# Side-chain replacements in a minibinder against a GAF domain-containing protein

The target was a GAF domain-containing protein from Bacillaceae.

Target sequence: MRKSDFLDELRLEIGLAYDYALNQQDFIMRILKTIHAVAKKQITLTIHSYKNKKLELSYALGIRGLTREQELLGQGFLFADTMKMVTYVQRGRDHVLYLPIYDKDKLLYIISIKLMDTDYVVSKQDIIFAQELIQFIQAKQSSFQK

Starting binder: HMTREEQIEATTREYFRAEQQFILTLMQKEAVPPDSPEGRAAERRLDELQARMDALMARLRELEA

Co-folded model of the target and the binder:
Amino acid sequence: MRKSDFLDELRLEIGLAYDYALNQQDFIMRILKTIHAVAKKQITLTIHSYKNKKLELSYALGIRGLTREQELLGQGFLFADTMKMVTYVQRGRDHVLYLPIYDKDKLLYIISIKLMDTDYVVSKQDIIFAQELIQFIQAKQSSFQK
Amino acid sequence: HMTREEQIEATTREYFRAEQQFILTLMQKEAVPPDSPEGRAAERRLDELQARMDALMARLRELEA
């Protein structure tokens, strides 16, 4: 499957995730499960929630050996609104995208997409897809608040 | 003493603890001028955390092999 076809399949399935979602949390969970299922490779997806100047791992999919309820606390916070829209990091044989999700100027959480031990090449197409996903999630947040 | 599964769990916790610090350090770096002393210190910290996460992931792969 060509990368453009793969990313288009993800776009279609993510649109369906919105159509079937019951609320914002369900929407995000459907997106993560969709990405995990369509990728067909070992990938890890996490959500780090940001509140009260603390960053906490609140959800993980495709991880072994970590409990969801373990609290992780961070320090050294300034302003949450300074994170780039998408950050790509290569860690050895792993590729990580960090997707910050805002409500206006307030950082709510960070989604990570980790491609583990793969020959998948992260390119501009993947960065554009991640940016589009951020914008889609942010644009649809108000539709669940009513 | 520690089982293989217990070692995997502990190493996984350390990996995600290091990643939490990496994300917080990214946020700190983006909050300051890139050529400031604070920006340079954040960049060095990111490099250290990345090396640590690489080592922890290599350890996880050894444990799971």
């Amino acid at each position: 499957m060509r990368k453009s076809d793969f990313l288009d399949e993800l776009r279609l399935e993510i649109g369906l995730a919105y159509d079937y979602a019951l609320n914002q949390q369900d929407f995000i969970m459907r997106i993560l499960k969709t990405i995990h299922a369509v990728a067909k490779k070992q990938i890890t997806l996490t959500i780090h929630s940001y509140k009260n100047k603390k960053l906490e791992l609140s959800y993980a999919l495709g991880i072994r050996g970590l409990t969801r309820e373990q609290e992780l606390l961070g320090q050294g916070f300034l302003f949450a609104d300074t994170m780039k829209m998408v950050t790509y990091v290569q860690r050895g044989r792993d590729h990580v995208l960090y997707l910050p999700i805002y409500d206006k100027d307030k950082l709510l959480y960070i989604i990570s997409i980790k491609l583990m031990d793969t020959d998948y090449v992260v390119s501009k197409q993947d960065i554009i897809f991640a940016q589009e996903l951020i914008q889609f999630i942010q644009a649809k947040q108000s539709s669940f608040q009513k | 003493h520690m089982t293989r599964e217990e070692q995997i769990e502990a190493t996984t916790r350390e990996y995600f603890r290091a990643e939490q610090q990496f994300i917080l350090t990214l946020m700190q770096k983006e909050a300051v001028p890139p050529d400031s002393p604070e920006g340079r210190a954040a960049e060095r910290r990111l490099d250290e955390l990345q090396a640590r996460m690489d080592a922890l992931m290599a350890r996880l792969r050894e444990l799971e092999a």

All structures and binding outcomes were computed predictions, not measurements.

## 1. Positions 15 and 16

The predicted effect of replacing tyrosine 15 and phenylalanine 16 with glutamine was a large reduction in binding. In the binder's first helix, Tyr15 had grazed target Arg91 and Lys114, while Phe16 had rested against target Thr46, Leu57, Ile63 and Leu66. No reliable complex emerged. Glutamine probably suited that largely nonpolar patch poorly, although either replacement could have been responsible.

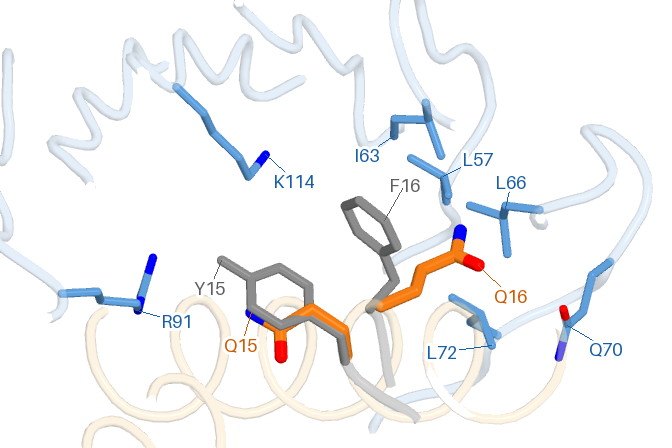
Glutamines 15 and 16 overlaid on the earlier pose near target Leu57, Ile63 and Lys114, with old side chains gray, new ones orange and target residues blue. These views use one predicted model apiece and draw its polar contacts as dashes; some don't hold up in repeat predictions, and the text doesn't count them.

## 2. Positions 19 and 64

With glutamate 19 to methionine and glutamate 64 to aspartate, the binder was predicted to hold the target less firmly. Glu19, in the first helix, had formed salt bridges with target Arg91 and Lys114 and a hydrogen bond with target Tyr98. Glu64, in the second, had only brushed target Arg64. The pose became uncertain, plausibly because methionine could not pair with those positive charges.

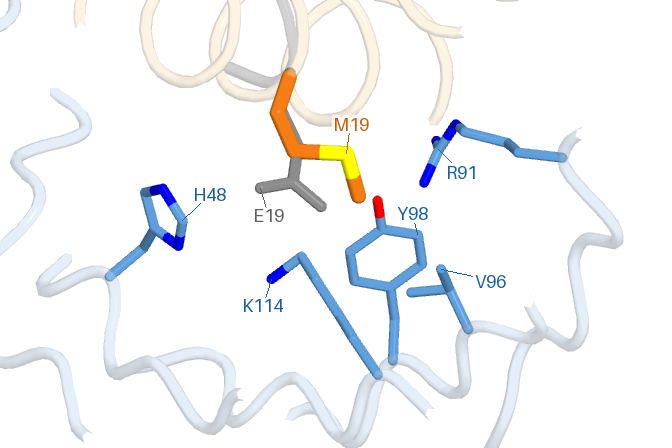
Glutamate 19 to methionine, overlaid on the earlier pose near target Arg91, Tyr98 and Lys114.

## 3. Position 23

In the modelled complex, the isoleucine 23 to valine design bound far less favorably than the incumbent. Ile23 had nestled against target strand residues His48, Leu55 and Tyr98. Valine, one carbon smaller, gave no dependable pose, suggesting that this site needed isoleucine's full reach.

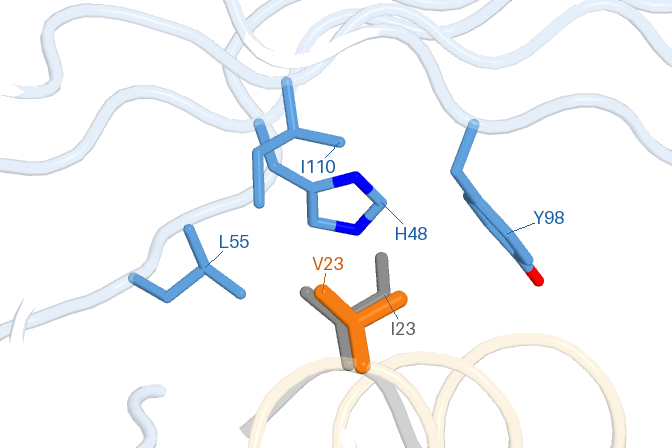
Isoleucine 23 to valine beside target His48, Leu55 and Tyr98.

## 4. Position 22

Phenylalanine 22 to valine left predicted binding about the same, and the incumbent was retained. The ring had covered target Val89 and Tyr98, whereas valine only skimmed Tyr98. Binder Glu19 lost its bridge to target Arg91, but binder Tyr15 gained contacts with target Ile63 and Lys114, perhaps in compensation.

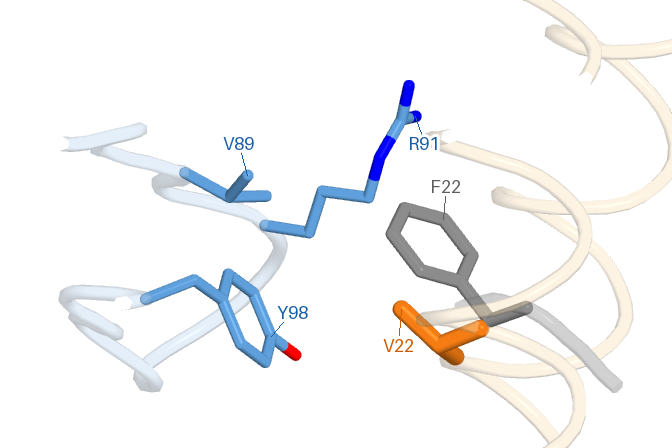
Phenylalanine 22 to valine beside target Val89 and Tyr98.

## 5. Positions 28 and 61

The computed effect of glutamine 28 to glutamate with arginine 61 to valine was a reduction in binding. Gln28 had lain at the edge of target loop residues Phe77 and Leu78, and Arg61 had formed a salt bridge from the second helix to target Asp94. The design could not be placed reliably. Losing that bridge or adding charge beside a nonpolar loop could each have contributed.

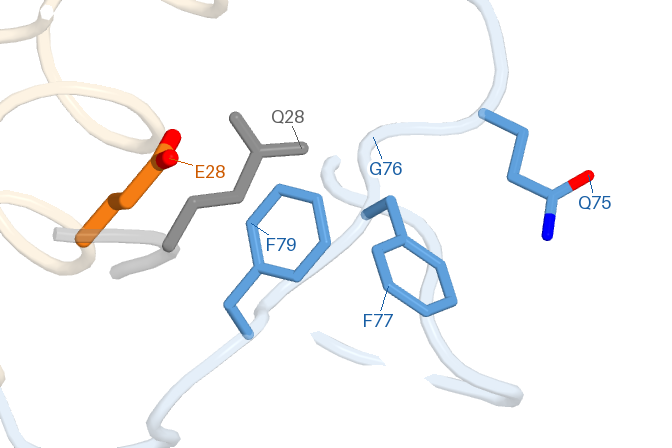
Glutamine 28 to glutamate near target Gln75, Phe77 and Phe79.

## 6. Positions 13 and 19

With arginine 13 to leucine and glutamate 19 to lysine, the binder was expected to hold the target much less firmly. Arg13 had made only glancing contact with target Leu66 and Gln70. No credible pose resulted, and the likelier cause was the charge reversal at position 19, which faced the target's positive Arg91 and Lys114.

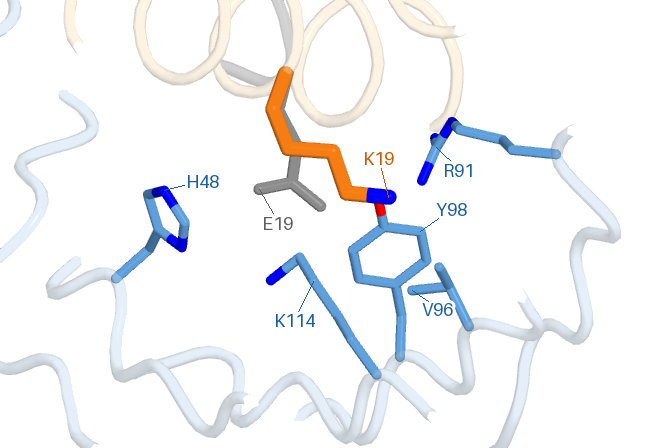
Glutamate 19 to lysine, overlaid on the earlier pose near target Arg91 and Lys114.

## 7. Position 19

In the predictions, the glutamate 19 to leucine design bound far less favorably than the incumbent. Leucine could offer neither salt bridges nor a hydrogen bond to target Tyr98, and the pose was unresolved. This lone replacement implied that nonpolar bulk could not substitute for the carboxylate.

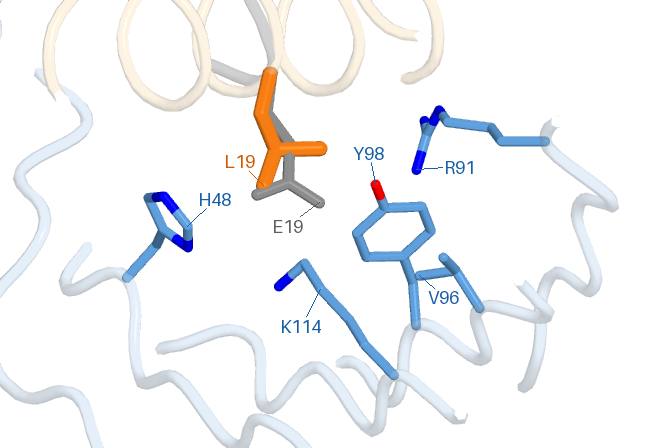
Glutamate 19 to leucine, overlaid on the earlier pose near target Arg91, Tyr98 and Lys114.

## 8. Positions 19 and 64

Glutamate 19 to leucine with glutamate 64 to serine rendered the binder a much weaker predicted partner, without a trustworthy pose. Leu19 alone had already done this, so little could be learned about Glu64's marginal contact with target Arg64.

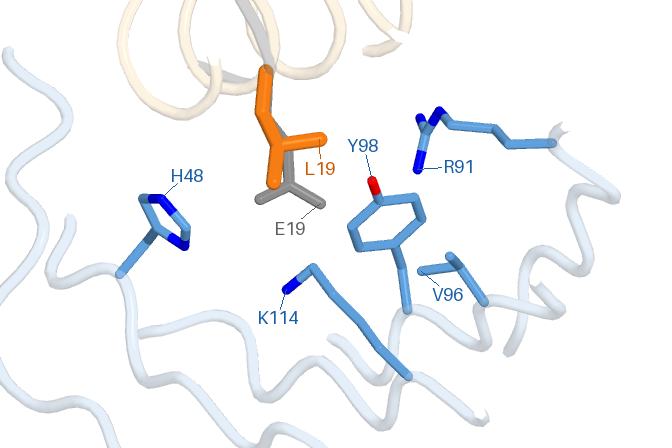
Glutamate 19 to leucine, overlaid on the earlier pose near target His48, Arg91 and Lys114.

## 9. Positions 16 and 30

The predicted effect of phenylalanine 16 to methionine with glutamate 30 to lysine was an improvement, and this design became the incumbent. Methionine kept only Leu57 from the target patch that the ring had covered. Lys30 gave up a hydrogen bond to the backbone of target Lys84 and lightly met target Thr87. These sparser contacts did not explain the gain, and neither replacement could be credited alone.

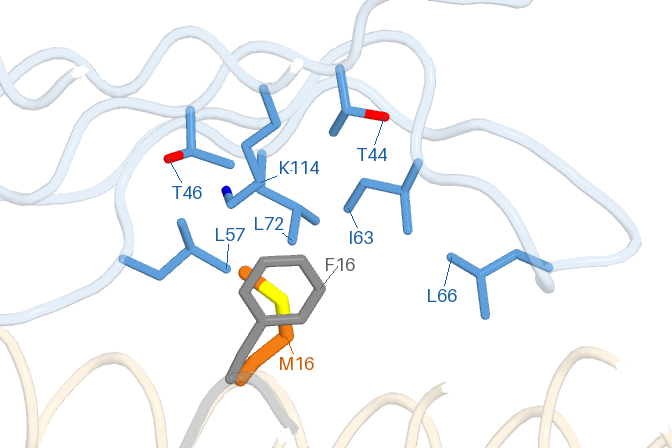
Phenylalanine 16 to methionine beside target Leu57, Ile63 and Leu66.

## 10. Position 20

With glutamine 20 to threonine, the binder was predicted to hold the target more firmly, and the replacement was carried forward. Gln20 had touched target Leu55 and hydrogen-bonded to its backbone. Threonine instead hydrogen-bonded to target His48 and lay against His48, Leu55 and Leu73. Its hydroxyl and methyl groups apparently suited this mixed surface. Binder Glu5 also gained a salt bridge to target Arg64.

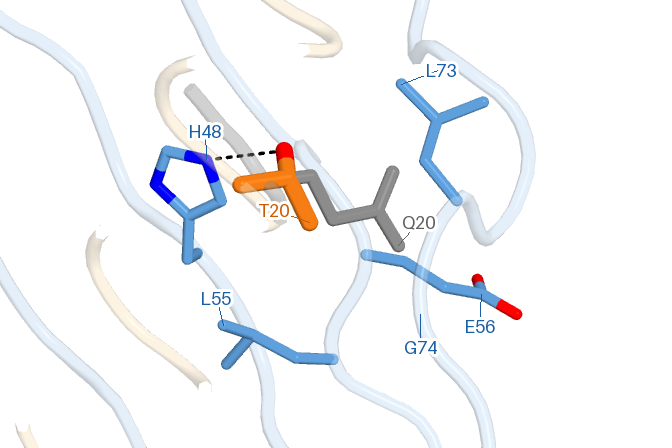
Glutamine 20 to threonine beside target His48, Leu55 and Leu73.

## 11. Positions 16 and 19

In the modelled complex, the design combining methionine 16 to glutamine and glutamate 19 to leucine bound far less favorably than the incumbent. In the incumbent's structure, Met16 reached target Leu57, Ile63 and Leu66. No reliable pose remained, but removal of the acid at position 19 could have accounted for that by itself.

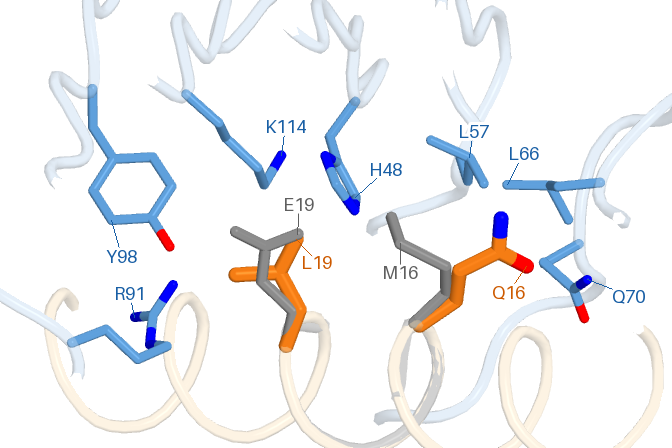
Glutamine 16 and leucine 19 overlaid on the earlier pose near target Leu57, Arg91 and Lys114.

## 12. Position 15

Tyrosine 15 to methionine rendered the binder much less potent in predicted binding. Tyr15 had merely grazed target Arg91, and methionine made no persistent contact. However, binder Glu19 lost its hydrogen bond and packing with target Tyr98, and binder Glu5 lost its bridge to target Arg64. The tyrosine may therefore have supported the interface indirectly.

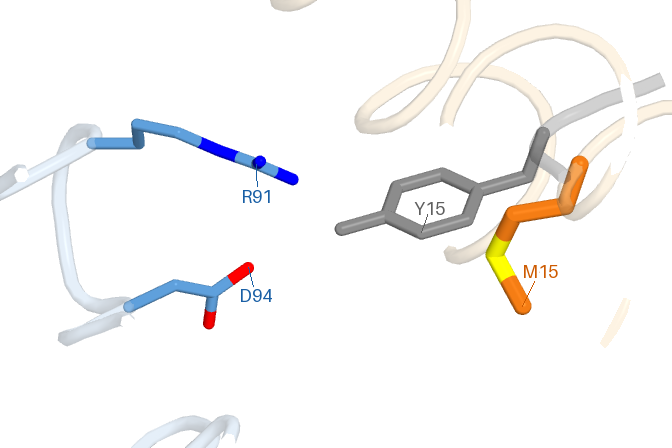
Tyrosine 15 to methionine near target Arg91 and Asp94.

## 13. Position 19

The computed effect of glutamate 19 to methionine alone was a large reduction in binding, with no dependable pose. Like leucine, methionine presumably left target Arg91 and Lys114 without a countercharge, which its flexibility could not remedy.

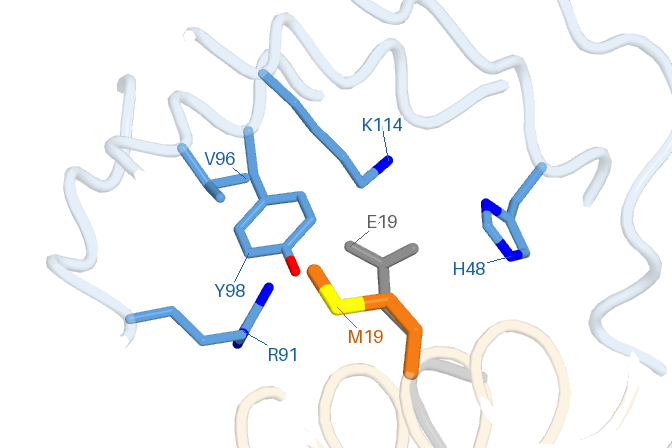
Glutamate 19 to methionine, overlaid on the earlier pose near target Arg91, Tyr98 and Lys114.

## 14. Positions 16 and 53

With methionine 16 to valine and methionine 53 to arginine, the binder was expected to hold the target much less firmly, and its placement became uncertain. Valine may have been too short for the target's Leu57, Ile63 and Leu66 patch. Met53, in the second helix, had leaned on target Arg91, which an arginine could repel. The effects were not separated.

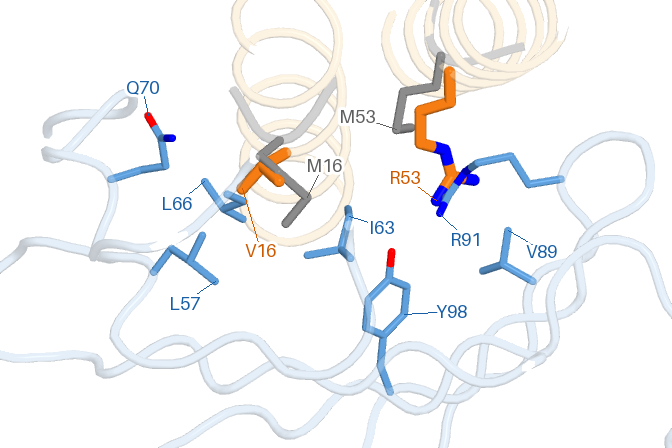
Valine 16 and arginine 53 overlaid on the earlier pose near target Leu57, Ile63 and Arg91.

## 15. Positions 12 and 19

In the predictions, the design combining threonine 12 to serine and glutamate 19 to aspartate bound more favorably than the incumbent and succeeded it. Serine preserved the hydrogen bond to the backbone of target Arg64 and the contact with Leu66, and added Ile63. Aspartate kept the bridge to target Lys114 but relinquished Arg91 and Tyr98. Binder Tyr15 also gained contacts with target Ile63 and Lys114. The smaller pair may have let the helix settle closer, though neither was tested alone.

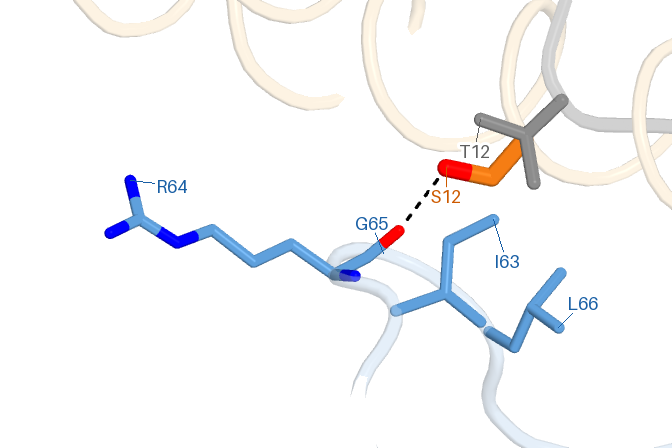
Threonine 12 to serine beside target Ile63, Arg64 and Leu66.

## 16. Positions 20 and 23

Threonine 20 to arginine with isoleucine 23 to threonine rendered the binder far weaker in predicted binding, with no credible pose. Both original residues had sat against target His48. Arginine probably crowded that site, while threonine offered less nonpolar surface to target Leu55 and Tyr98. Either might have sufficed.

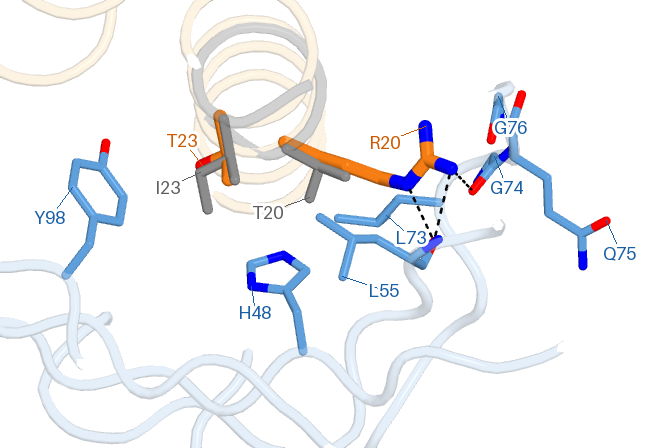
Threonine 20 to arginine and isoleucine 23 to threonine near target His48, Leu55 and Tyr98.

## 17. Positions 13 and 19

The predicted effect of arginine 13 to glycine with aspartate 19 to serine was a large reduction in binding. Arg13 had by now rested on target Leu73, and Asp19 had paired with target Lys114. The pose was unresolved, consistent with a need for acid at position 19, although glycine could also have loosened the helix.

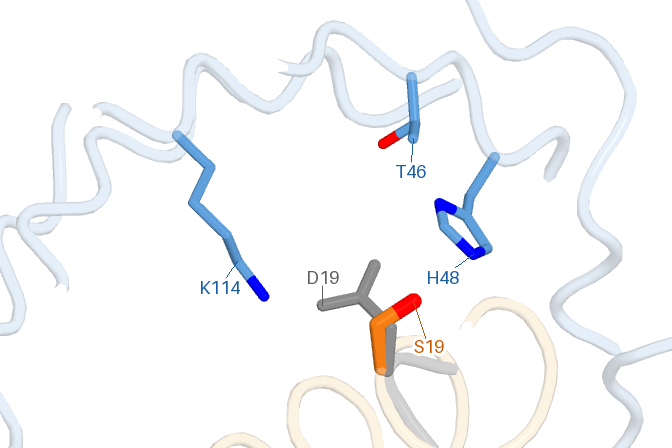
Aspartate 19 to serine, overlaid on the earlier pose near target Thr46, His48 and Lys114.

## 18. Positions 46 and 61

With leucine 46 to valine and arginine 61 to glutamate, the binder was predicted to hold the target less firmly. In the second helix, Val46 lost leucine's contact with target Arg91, and Glu61 exchanged a salt bridge to target Asp117 for a faint touch on target Arg64. Binder Asp19 gained a bridge to Arg91, which apparently did not offset these losses.

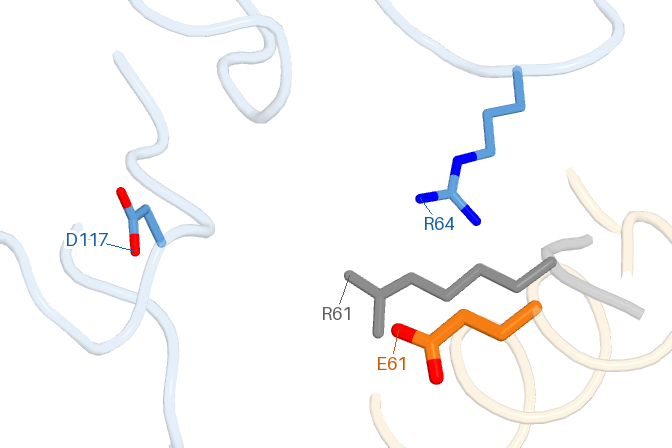
Arginine 61 to glutamate near target Arg64 and Asp117.

## What the predictions favored

Design 15 was the best overall, with a confidently modelled interface and far better predicted binding than the start. It carried Ser12, Met16, Asp19, Thr20 and Lys30.

Final binder: HMTREEQIEATSREYMRADTQFILTLMQKKAVPPDSPEGRAAERRLDELQARMDALMARLRELEA

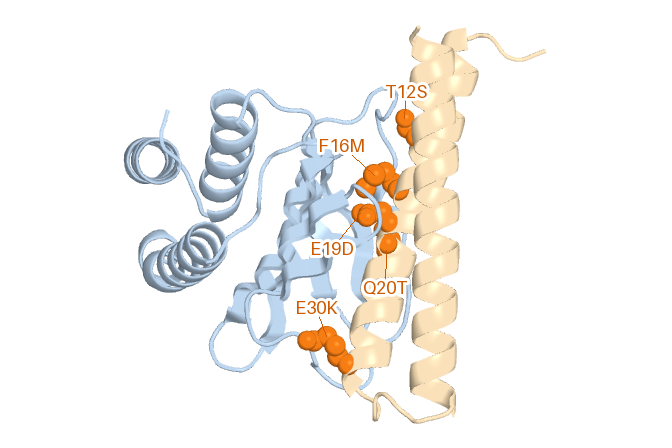
The final complex, with the target pale blue, the binder pale orange and side chains differing from the start as orange spheres.

The predictions favored a first helix presenting an acid at position 19 to target Lys114, threonine at 20 to target His48, and isoleucine at 23 to target His48, Leu55 and Tyr98. They also favored tyrosine at 15, even where its direct contact was slight. Position 22 tolerated valine.

Evidence from paired replacements was less certain. It supported a small hydroxyl residue at 12 beside the backbone of target Arg64, a sizeable nonpolar residue at 16 against target Leu57 and Ile63, and arginine at 61 near target Asp94 or Asp117. The clearest changes to avoid, by these predictions, were removing the negative charge at 19, shortening Ile23 and exchanging Tyr15 for methionine.